Designing a minibinder against a Streptomyces methyltransferase

The target is a methyltransferase from Streptomyces, possibly a single domain of it.

Target sequence: MDWTKQAQHDFQNMPAEGSDLVMSARAELITAEDPYFRGIDADASLPHWMTVRPLASTSPGGPHIVDLAGGRGWLIYTFMRRHADPQIVVTEAFWA

Starting binder sequence: SLSEEDEEELARYYSITVRFVMEGDDEASARELRRLLAEIDSREILERLRDYVERFIRFIASRFSSERLERLRIVLEIVEEVLREFQ

In silico complex, binder last:
Amino acid sequence: MDWTKQAQHDFQNMPAEGSDLVMSARAELITAEDPYFRGIDADASLPHWMTVRPLASTSPGGPHIVDLAGGRGWLIYTFMRRHADPQIVVTEAFWA
Amino acid sequence: SLSEEDEEELARYYSITVRFVMEGDDEASARELRRLLAEIDSREILERLRDYVERFIRFIASRFSSERLERLRIVLEIVEEVLREFQ
């Protein structure tokens, strides 16, 4: 899992409460069986403070949004095709 | 400050806002969002939601499409309108 420069900056400027949840969400995403979270209840095994869904997109590997603490924060990730295996890349991170 | 129950209620409004802004639900309209937000009966929740939306606007102003920014401005207008009715 990687971060754009903008996402790193967003993360570094968050209060500890937000950055702690973002790091916990990162751990969940790294260990997820299906990082695309497709299907009904695909995120059912995630902690109650976290939901994941694809944003409206025509591409299966398009951006996904993670709601943190019921939407108080969120992050957006996408997939980078550097080699045969896609890599999760966080592009935006927001905490209110 | 808000109670734990009110913080959970506020979080639901954050989620509704993000979904409206990011996905542009074709069946969801500004009228339905207005109806939901107009039911908020706490000035403090509305002020927290206004602050959230203003931060969101500044965050996305140069990053996201103009459609998403416009939808956020719609949310801000609704929240400010409902707040005006409190006094």

All structures here are computed models, and every binding outcome is predicted from them rather than measured.

Q: Trial 1 is Y14L+S15N, in the binder's first helix. Tyr14 rests against target Gly71 and Arg72, while Ser15 grazes target Asp67, Gly70 and Gly71. Briefly, what happens to predicted binding?

A: It is impaired, so the starting design remains the parent, the best design so far. The variant has no reliable placement on the target. Leucine may cover less surface than the tyrosine ring, but either edit could be responsible.

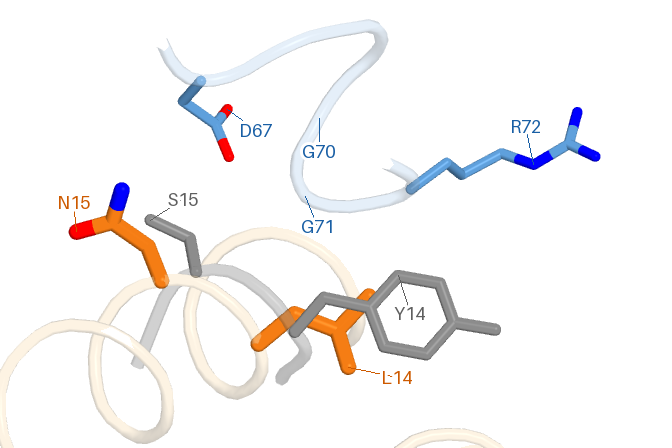
Y14L+S15N near target Asp67, Gly70, Gly71 and Arg72, with old side chains gray, new ones orange and target residues blue. Only one of the repeated predictions is pictured each time, with dashes for its possible hydrogen bonds; a bond that most other predictions lack is treated as absent in the text.

Q: Trial 2 is R55V+F59Y, in the binder's third helix. Arg55 lies against target Phe94 and Ala96, and Phe59 against target Asp10, Trp74, Ala93 and Phe94. Before this goes on an order sheet, is it expected to hurt binding?

A: Yes, predicted binding suffers, and the parent stays. The modelled complex is too uncertain to interpret. Valine's short reach and poor fit to helices could matter, as could tyrosine's added hydroxyl.

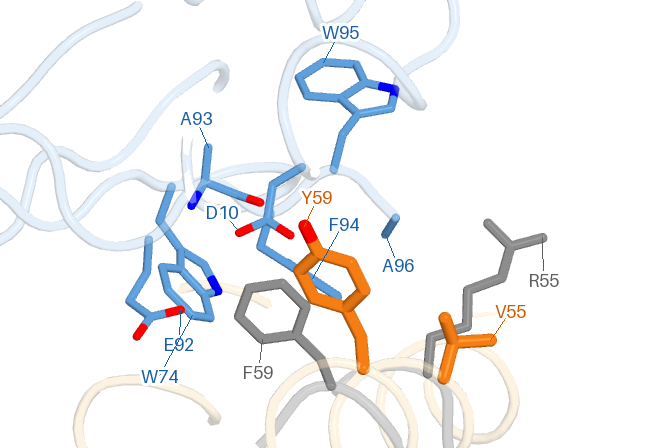
R55V+F59Y overlaid on the parent's pose, near target Asp10, Trp74, Phe94 and Ala96.

Q: Trial 3 is V18L+M22Y, in the first helix. Binder Val18 lightly brushes target Ile65, Asp67 and Trp74, and binder Met22 contacts target Leu55 and Trp74. Would this count as affinity maturation in the model?

A: No, it erodes predicted affinity and is dropped. No dependable binding arrangement emerges. Both replacements are larger, so crowding around target Trp74 is one possible cause.

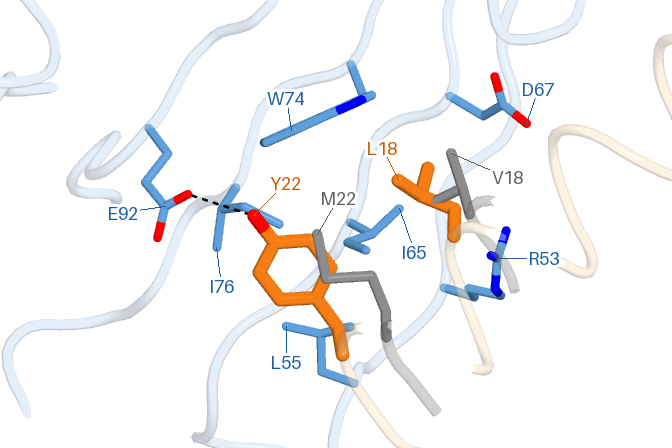
V18L+M22Y beside target Leu55, Ile65, Asp67 and Trp74.

Q: Trial 4 is A11S+F56M. Ala11, in the binder's first helix, touches target Gly70, and Phe56, in its third, touches target Trp74. Does the pair help or hurt predicted binding?

A: It helps greatly, and this variant becomes the parent. Ser11 keeps the contact with target Gly70 and adds a hydrogen bond to its backbone, while Met56 reaches target Trp74 and Phe94. Binder Ile60 gains those two rings as well and binder Met22 gains target Ile76, although binder Phe59 loses its packing with target Asp10, Trp74 and Ala93. The new hydrogen bond and a flexible side chain settling between rings may both contribute.

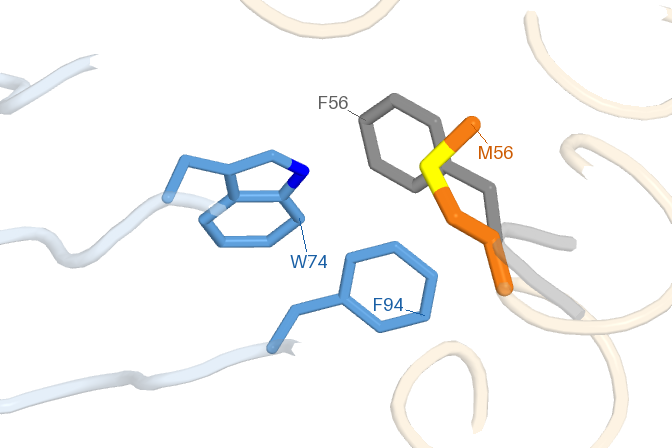
F56M beside target Trp74 and Phe94.

Q: Trial 5 is R55K, where the binder's arginine leans on target Phe94 and Ala96. Could you help me understand its effect on how well the binder is predicted to recognise the target?

A: Predicted recognition improves, and Lys55 joins the parent. Lysine keeps the positive charge and touches the same two residues, so the contacts leave the gain unexplained.

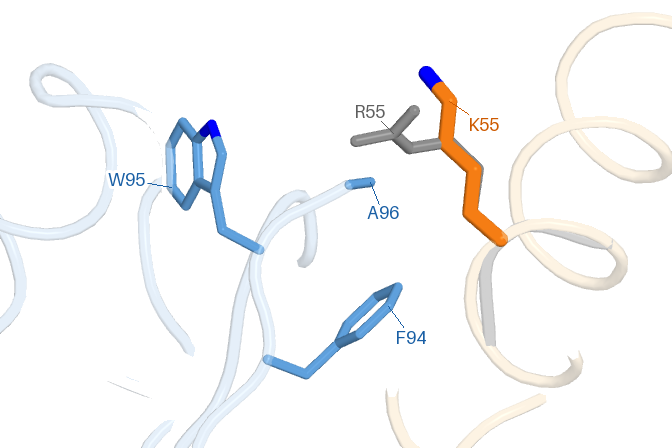
R55K beside target Phe94, Trp95 and Ala96.

Q: Trial 6 is Y14M, replacing the binder ring that covers target Gly71 and Arg72. In short, what does it do to modelled binding?

A: It impairs modelled binding severely and is not kept. Met14 touches only target Gly71. The hydrogen bonds from binder Ser11 to target Gly70 and from binder Ser15 to target Asp67 vanish, and binder Met22 leaves target Leu55. The broad ring probably helps seat the whole first helix.

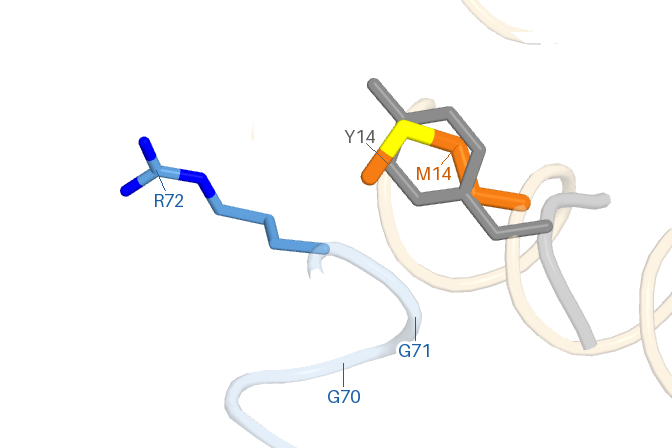
Y14M beside target Gly70, Gly71 and Arg72.

Q: Trial 7 is V18E+R19L, in the first helix. Binder Val18 meets target Trp74, and binder Arg19 lies against target Arg53 despite their like charges. Before ordering it, should I expect weaker binding?

A: Yes, predicted binding suffers badly, and the parent is unchanged. The model cannot place this variant with confidence. Burying a negative charge beside target Trp74 could be costly, though losing the arginine may also matter.

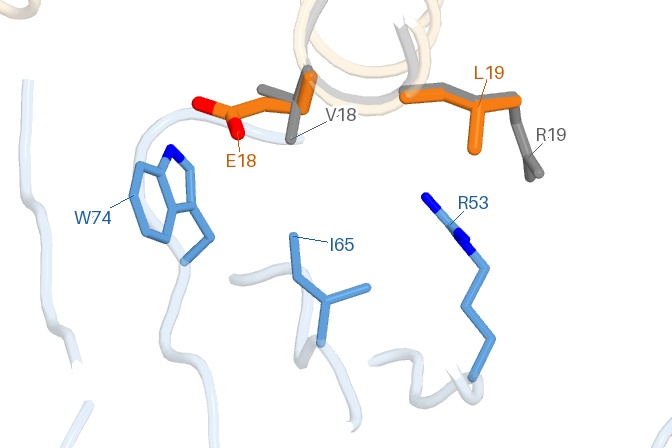
V18E+R19L overlaid on the parent's pose, near target Arg53, Ile65 and Trp74.

Q: Trial 8 is R19Q alone, making the binder side chain next to target Arg53 neutral. Would it be considered affinity-maturing in the prediction?

A: No, computed affinity erodes, so Arg19 stays. Gln19 only grazes target Arg53, and binder Ser15 loses its hydrogen bond to target Asp67. Packing by the long arginine may be worth more than relief from charge repulsion.

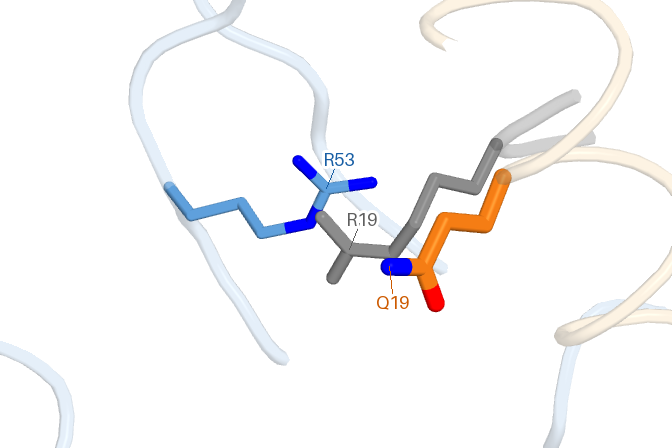
R19Q beside target Arg53.

Q: Trial 9 is Y52A+F59H, in the third helix. Binder Tyr52 hydrogen-bonds to the backbone of target Gly71 and contacts target Arg72, Phe94 and Ala96. Binder Phe59 just brushes target Asp10 in this parent. Is the pair predicted to help or hurt?

A: It hurts predicted binding greatly and is discarded. Ala52 scarcely reaches target Phe94 and Ala96, while His59 hydrogen-bonds to target Glu92 and touches target Phe94. Binder Ser15, Met22 and Ile60 also lose contacts. Removing the well-connected tyrosine seems the likelier cause.

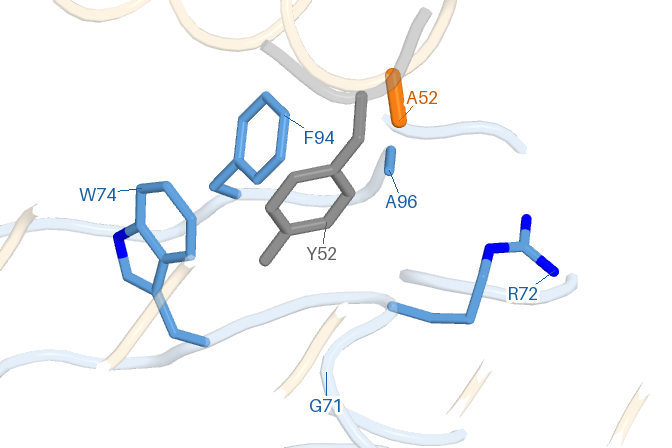
Y52A among target Gly71, Arg72, Trp74, Phe94 and Ala96.

Q: Trial 10 is R19D, reversing the charge of the binder residue that lies against target Arg53. How does it affect modelled recognition?

A: Recognition suffers heavily in the model, and the parent stands. Asp19 does form a salt bridge with target Arg53, but binder Glu23 loses its own bridge to that residue while gaining contact with target Ala56. The bond from binder Ser15 to target Asp67 also goes, as does contact between binder Ile60 and target Phe94. The new ion pair apparently displaces an existing one and disturbs the wider fit.

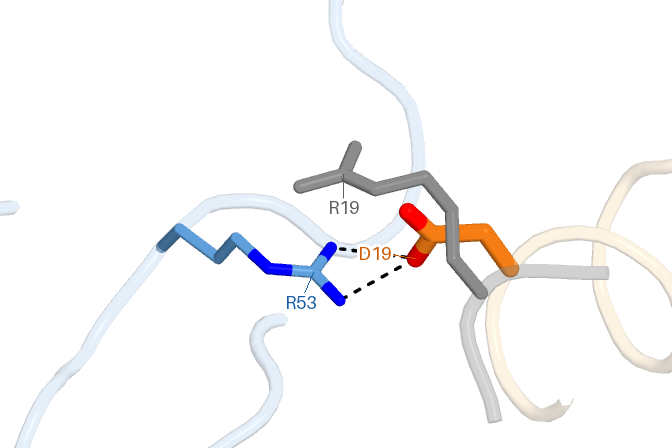
R19D beside target Arg53.

Q: Trial 11 is S15L+I16A, in the first helix. Binder Ser15 hydrogen-bonds to target Asp67, and binder Ile16 has no lasting target contact. Briefly, what is the predicted effect on binding?

A: Predicted binding improves, and both edits enter the parent. Leu15 trades the hydrogen bond for packing against target Asp67, Gly70 and Gly71, while Ala16 stays out of steady contact. Binder Phe59 regains target Asp10, Trp74 and Ala93, though binder Met22, Ile60 and Phe64 give up some packing. Leucine plausibly helps by covering the glycine loop, but its effect is not isolated.

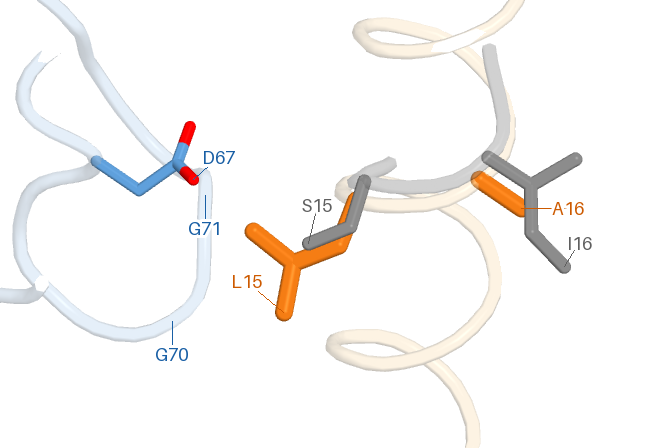
S15L+I16A with target Asp67, Gly70 and Gly71.

Q: Trial 12 is F59H+Q87S. Binder Phe59 now sits against target Asp10, Trp74, Ala93 and Phe94, while Gln87, at the binder's end, has no regular partner on the target. Before I order it, is binding expected to suffer?

A: No, the prediction is essentially neutral, and the parent is retained. His59 gives up target Ala93 but touches and hydrogen-bonds to target Glu92, perhaps an even trade. Ser87 makes no steady contact.

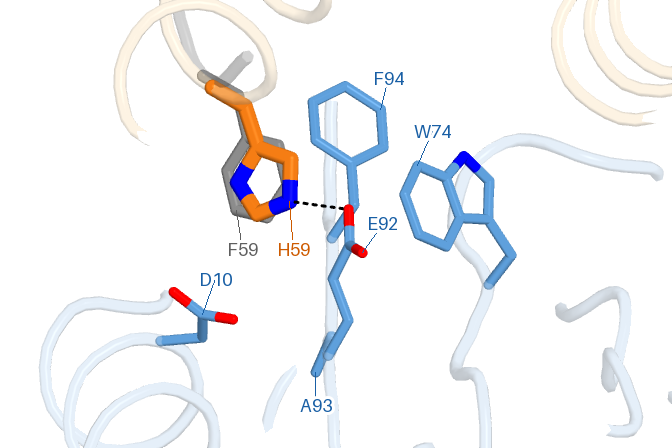
F59H among target Asp10, Trp74, Glu92, Ala93 and Phe94.

Q: Trial 13 is Y13F+Y52A. Tyr13, in the binder's first helix, makes no steady target contact, whereas binder Tyr52 spans target Gly71, Arg72, Phe94 and Ala96. Would this mature the computed affinity?

A: No, computed affinity erodes sharply, and neither edit is kept. Phe13 remains off the interface, while Ala52 loses the backbone hydrogen bond and merely skims target Ala96. Binder Arg19, Met22 and Glu23 lose packing, although binder Phe59 gains target Glu92. Two large losses now share Y52A, which suggests that this tyrosine is an anchor.

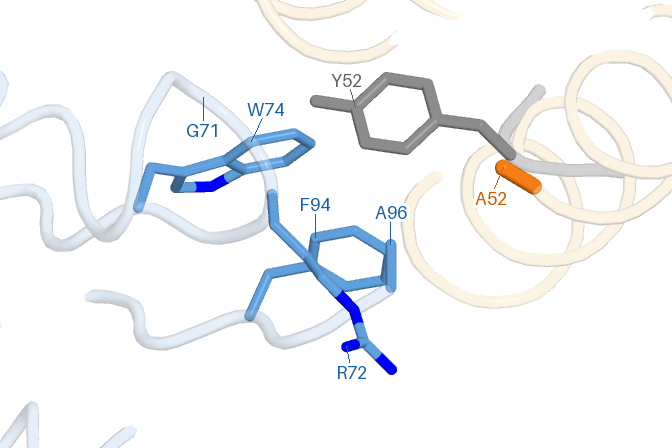
Y52A near target Gly71, Arg72, Phe94 and Ala96.

Q: Trial 14 is F59H alone, changing the binder ring that meets target Asp10, Trp74, Ala93 and Phe94. Does it help or hurt in the model?

A: Neither, as predicted binding is about the same, and Phe59 stays. His59 keeps target Trp74 and Phe94 and hydrogen-bonds to target Glu92, which may offset the lost packing. This also points toward Y52A in trial 9, although that parent differs.

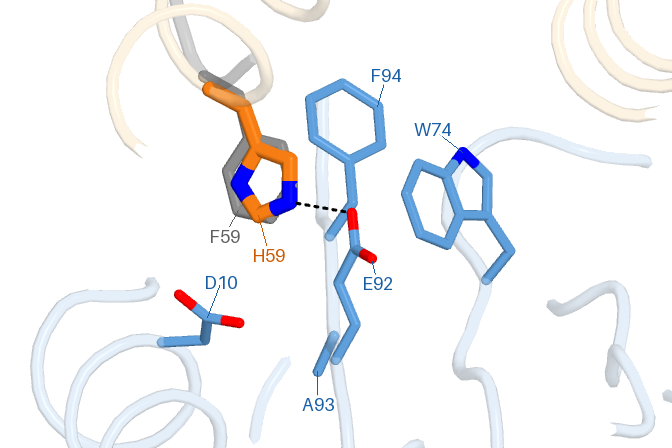
F59H beside target Trp74, Glu92 and Phe94.

Q: Trial 15 is R63K, in the loop after the binder's third helix. Arg63 touches target Gln6 and forms a salt bridge with target Asp10. What does the edit mean for predicted recognition?

A: Predicted recognition looks essentially the same, so the parent keeps Arg63. Lys63 preserves both interactions and also touches target Glu92. Either long, positive side chain seems to serve.

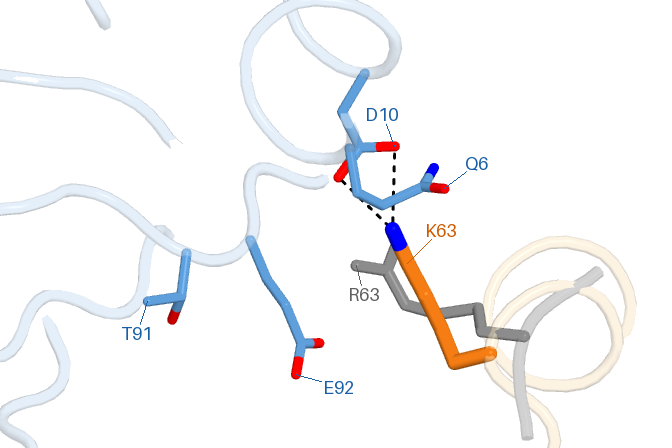
R63K near target Gln6, Asp10 and Glu92.

Q: Trial 16 is S11K, replacing the binder serine that hydrogen-bonds to the backbone of target Gly70. In brief, how does modelled binding respond?

A: Modelled binding is impaired, and Ser11 stays. Lys11 still touches target Gly70 but makes no hydrogen bond to it, like the original alanine. A short hydroxyl side chain probably suits the distance to this backbone.

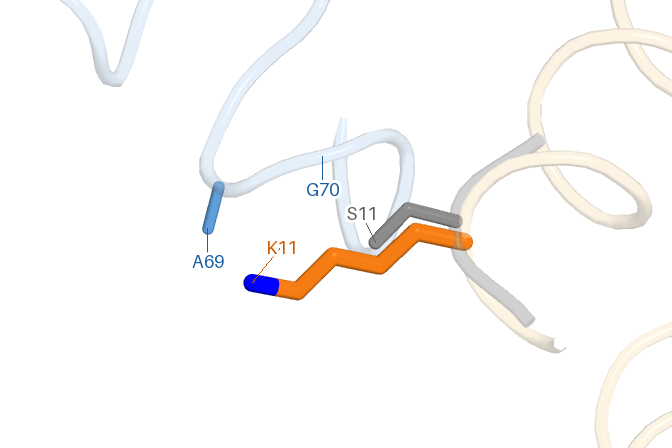
S11K beside target Ala69 and Gly70.

Q: Trial 17 is V18W+R68Q. Binder Val18 contacts target Trp74, and Arg68, in the binder's fourth helix, forms a salt bridge with target Glu92. Before it goes on the order sheet, is it predicted to hurt binding?

A: Yes, predicted binding suffers greatly, and the parent holds. The variant's position on the target is uncertain. Tryptophan may be too bulky here, and glutamine cannot form a salt bridge, so either could explain the loss.

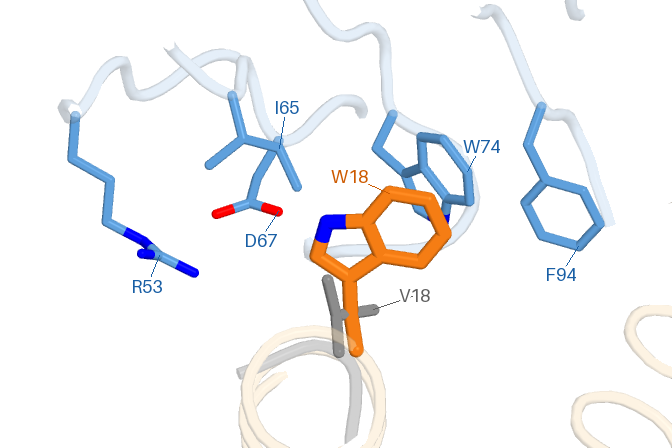
V18W overlaid on the parent's pose, near target Ile65, Asp67 and Trp74.

Q: Trial 18 is Y14E, putting an acidic side chain where the binder's tyrosine rests on target Gly71 and Arg72. Would the model count it as affinity-maturing?

A: No, predicted affinity erodes steeply, and Tyr14 stays. Glu14 only brushes target Gly70, Gly71 and Arg72, forming no salt bridge. Binder Met22, Tyr52 and Met56 lose target Ile76, Arg72 and Trp74, respectively. Together with the leucine and methionine variants, this suggests that the site favors a broad ring.

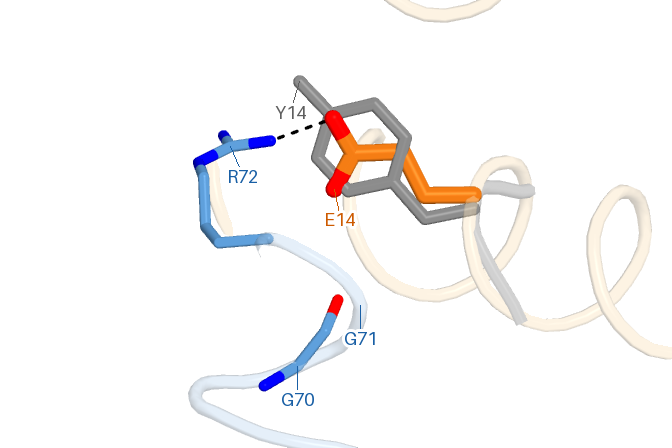
Y14E beside target Gly70, Gly71 and Arg72.

The best design overall is the parent from trial 11, carrying A11S+S15L+I16A+R55K+F56M. It is predicted to bind far better than the start, and its interface is modelled with confidence.

Final binder sequence: SLSEEDEEELSRYYLATVRFVMEGDDEASARELRRLLAEIDSREILERLRDYVEKMIRFIASRFSSERLERLRIVLEIVEEVLREFQ

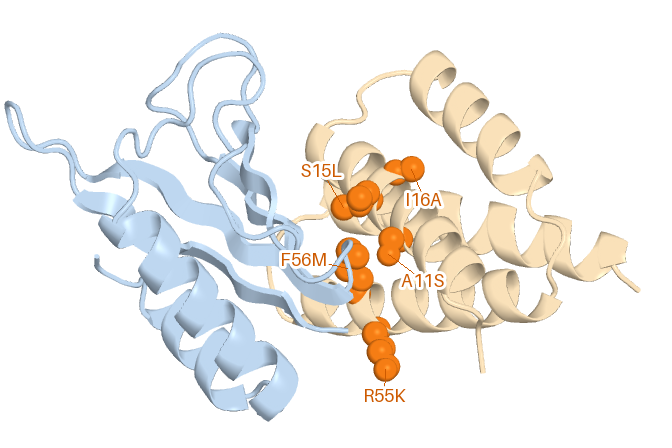
The final complex, with the target pale blue, the binder pale orange and side chains that differ from the start as orange spheres.

The predictions favor a binder that covers target Gly70, Gly71 and Arg72 and the rings of target Trp74 and Phe94. On the binder, that means tyrosines at 14 and 52, a small hydrogen-bond donor at 11 and probably leucine at 15. Around the target's rings, the favored binder has moderately sized nonpolar side chains in Val18, Met22 and Met56, though these positions are edited only in paired trials. Lysine is preferred to arginine at 55, and either phenylalanine or histidine serves at 59.

Among the charged contacts, the favored design pairs binder Glu23 with target Arg53, binder Arg68 with target Glu92, and a positive side chain at binder position 63 with target Asp10. The predictions argue against stripping the ring from binder position 14 or 52, placing lysine at 11 and, less certainly, adding bulk or charge at 18. They also favor keeping binder Arg19 over glutamine or aspartate, even though it sits beside a like charge.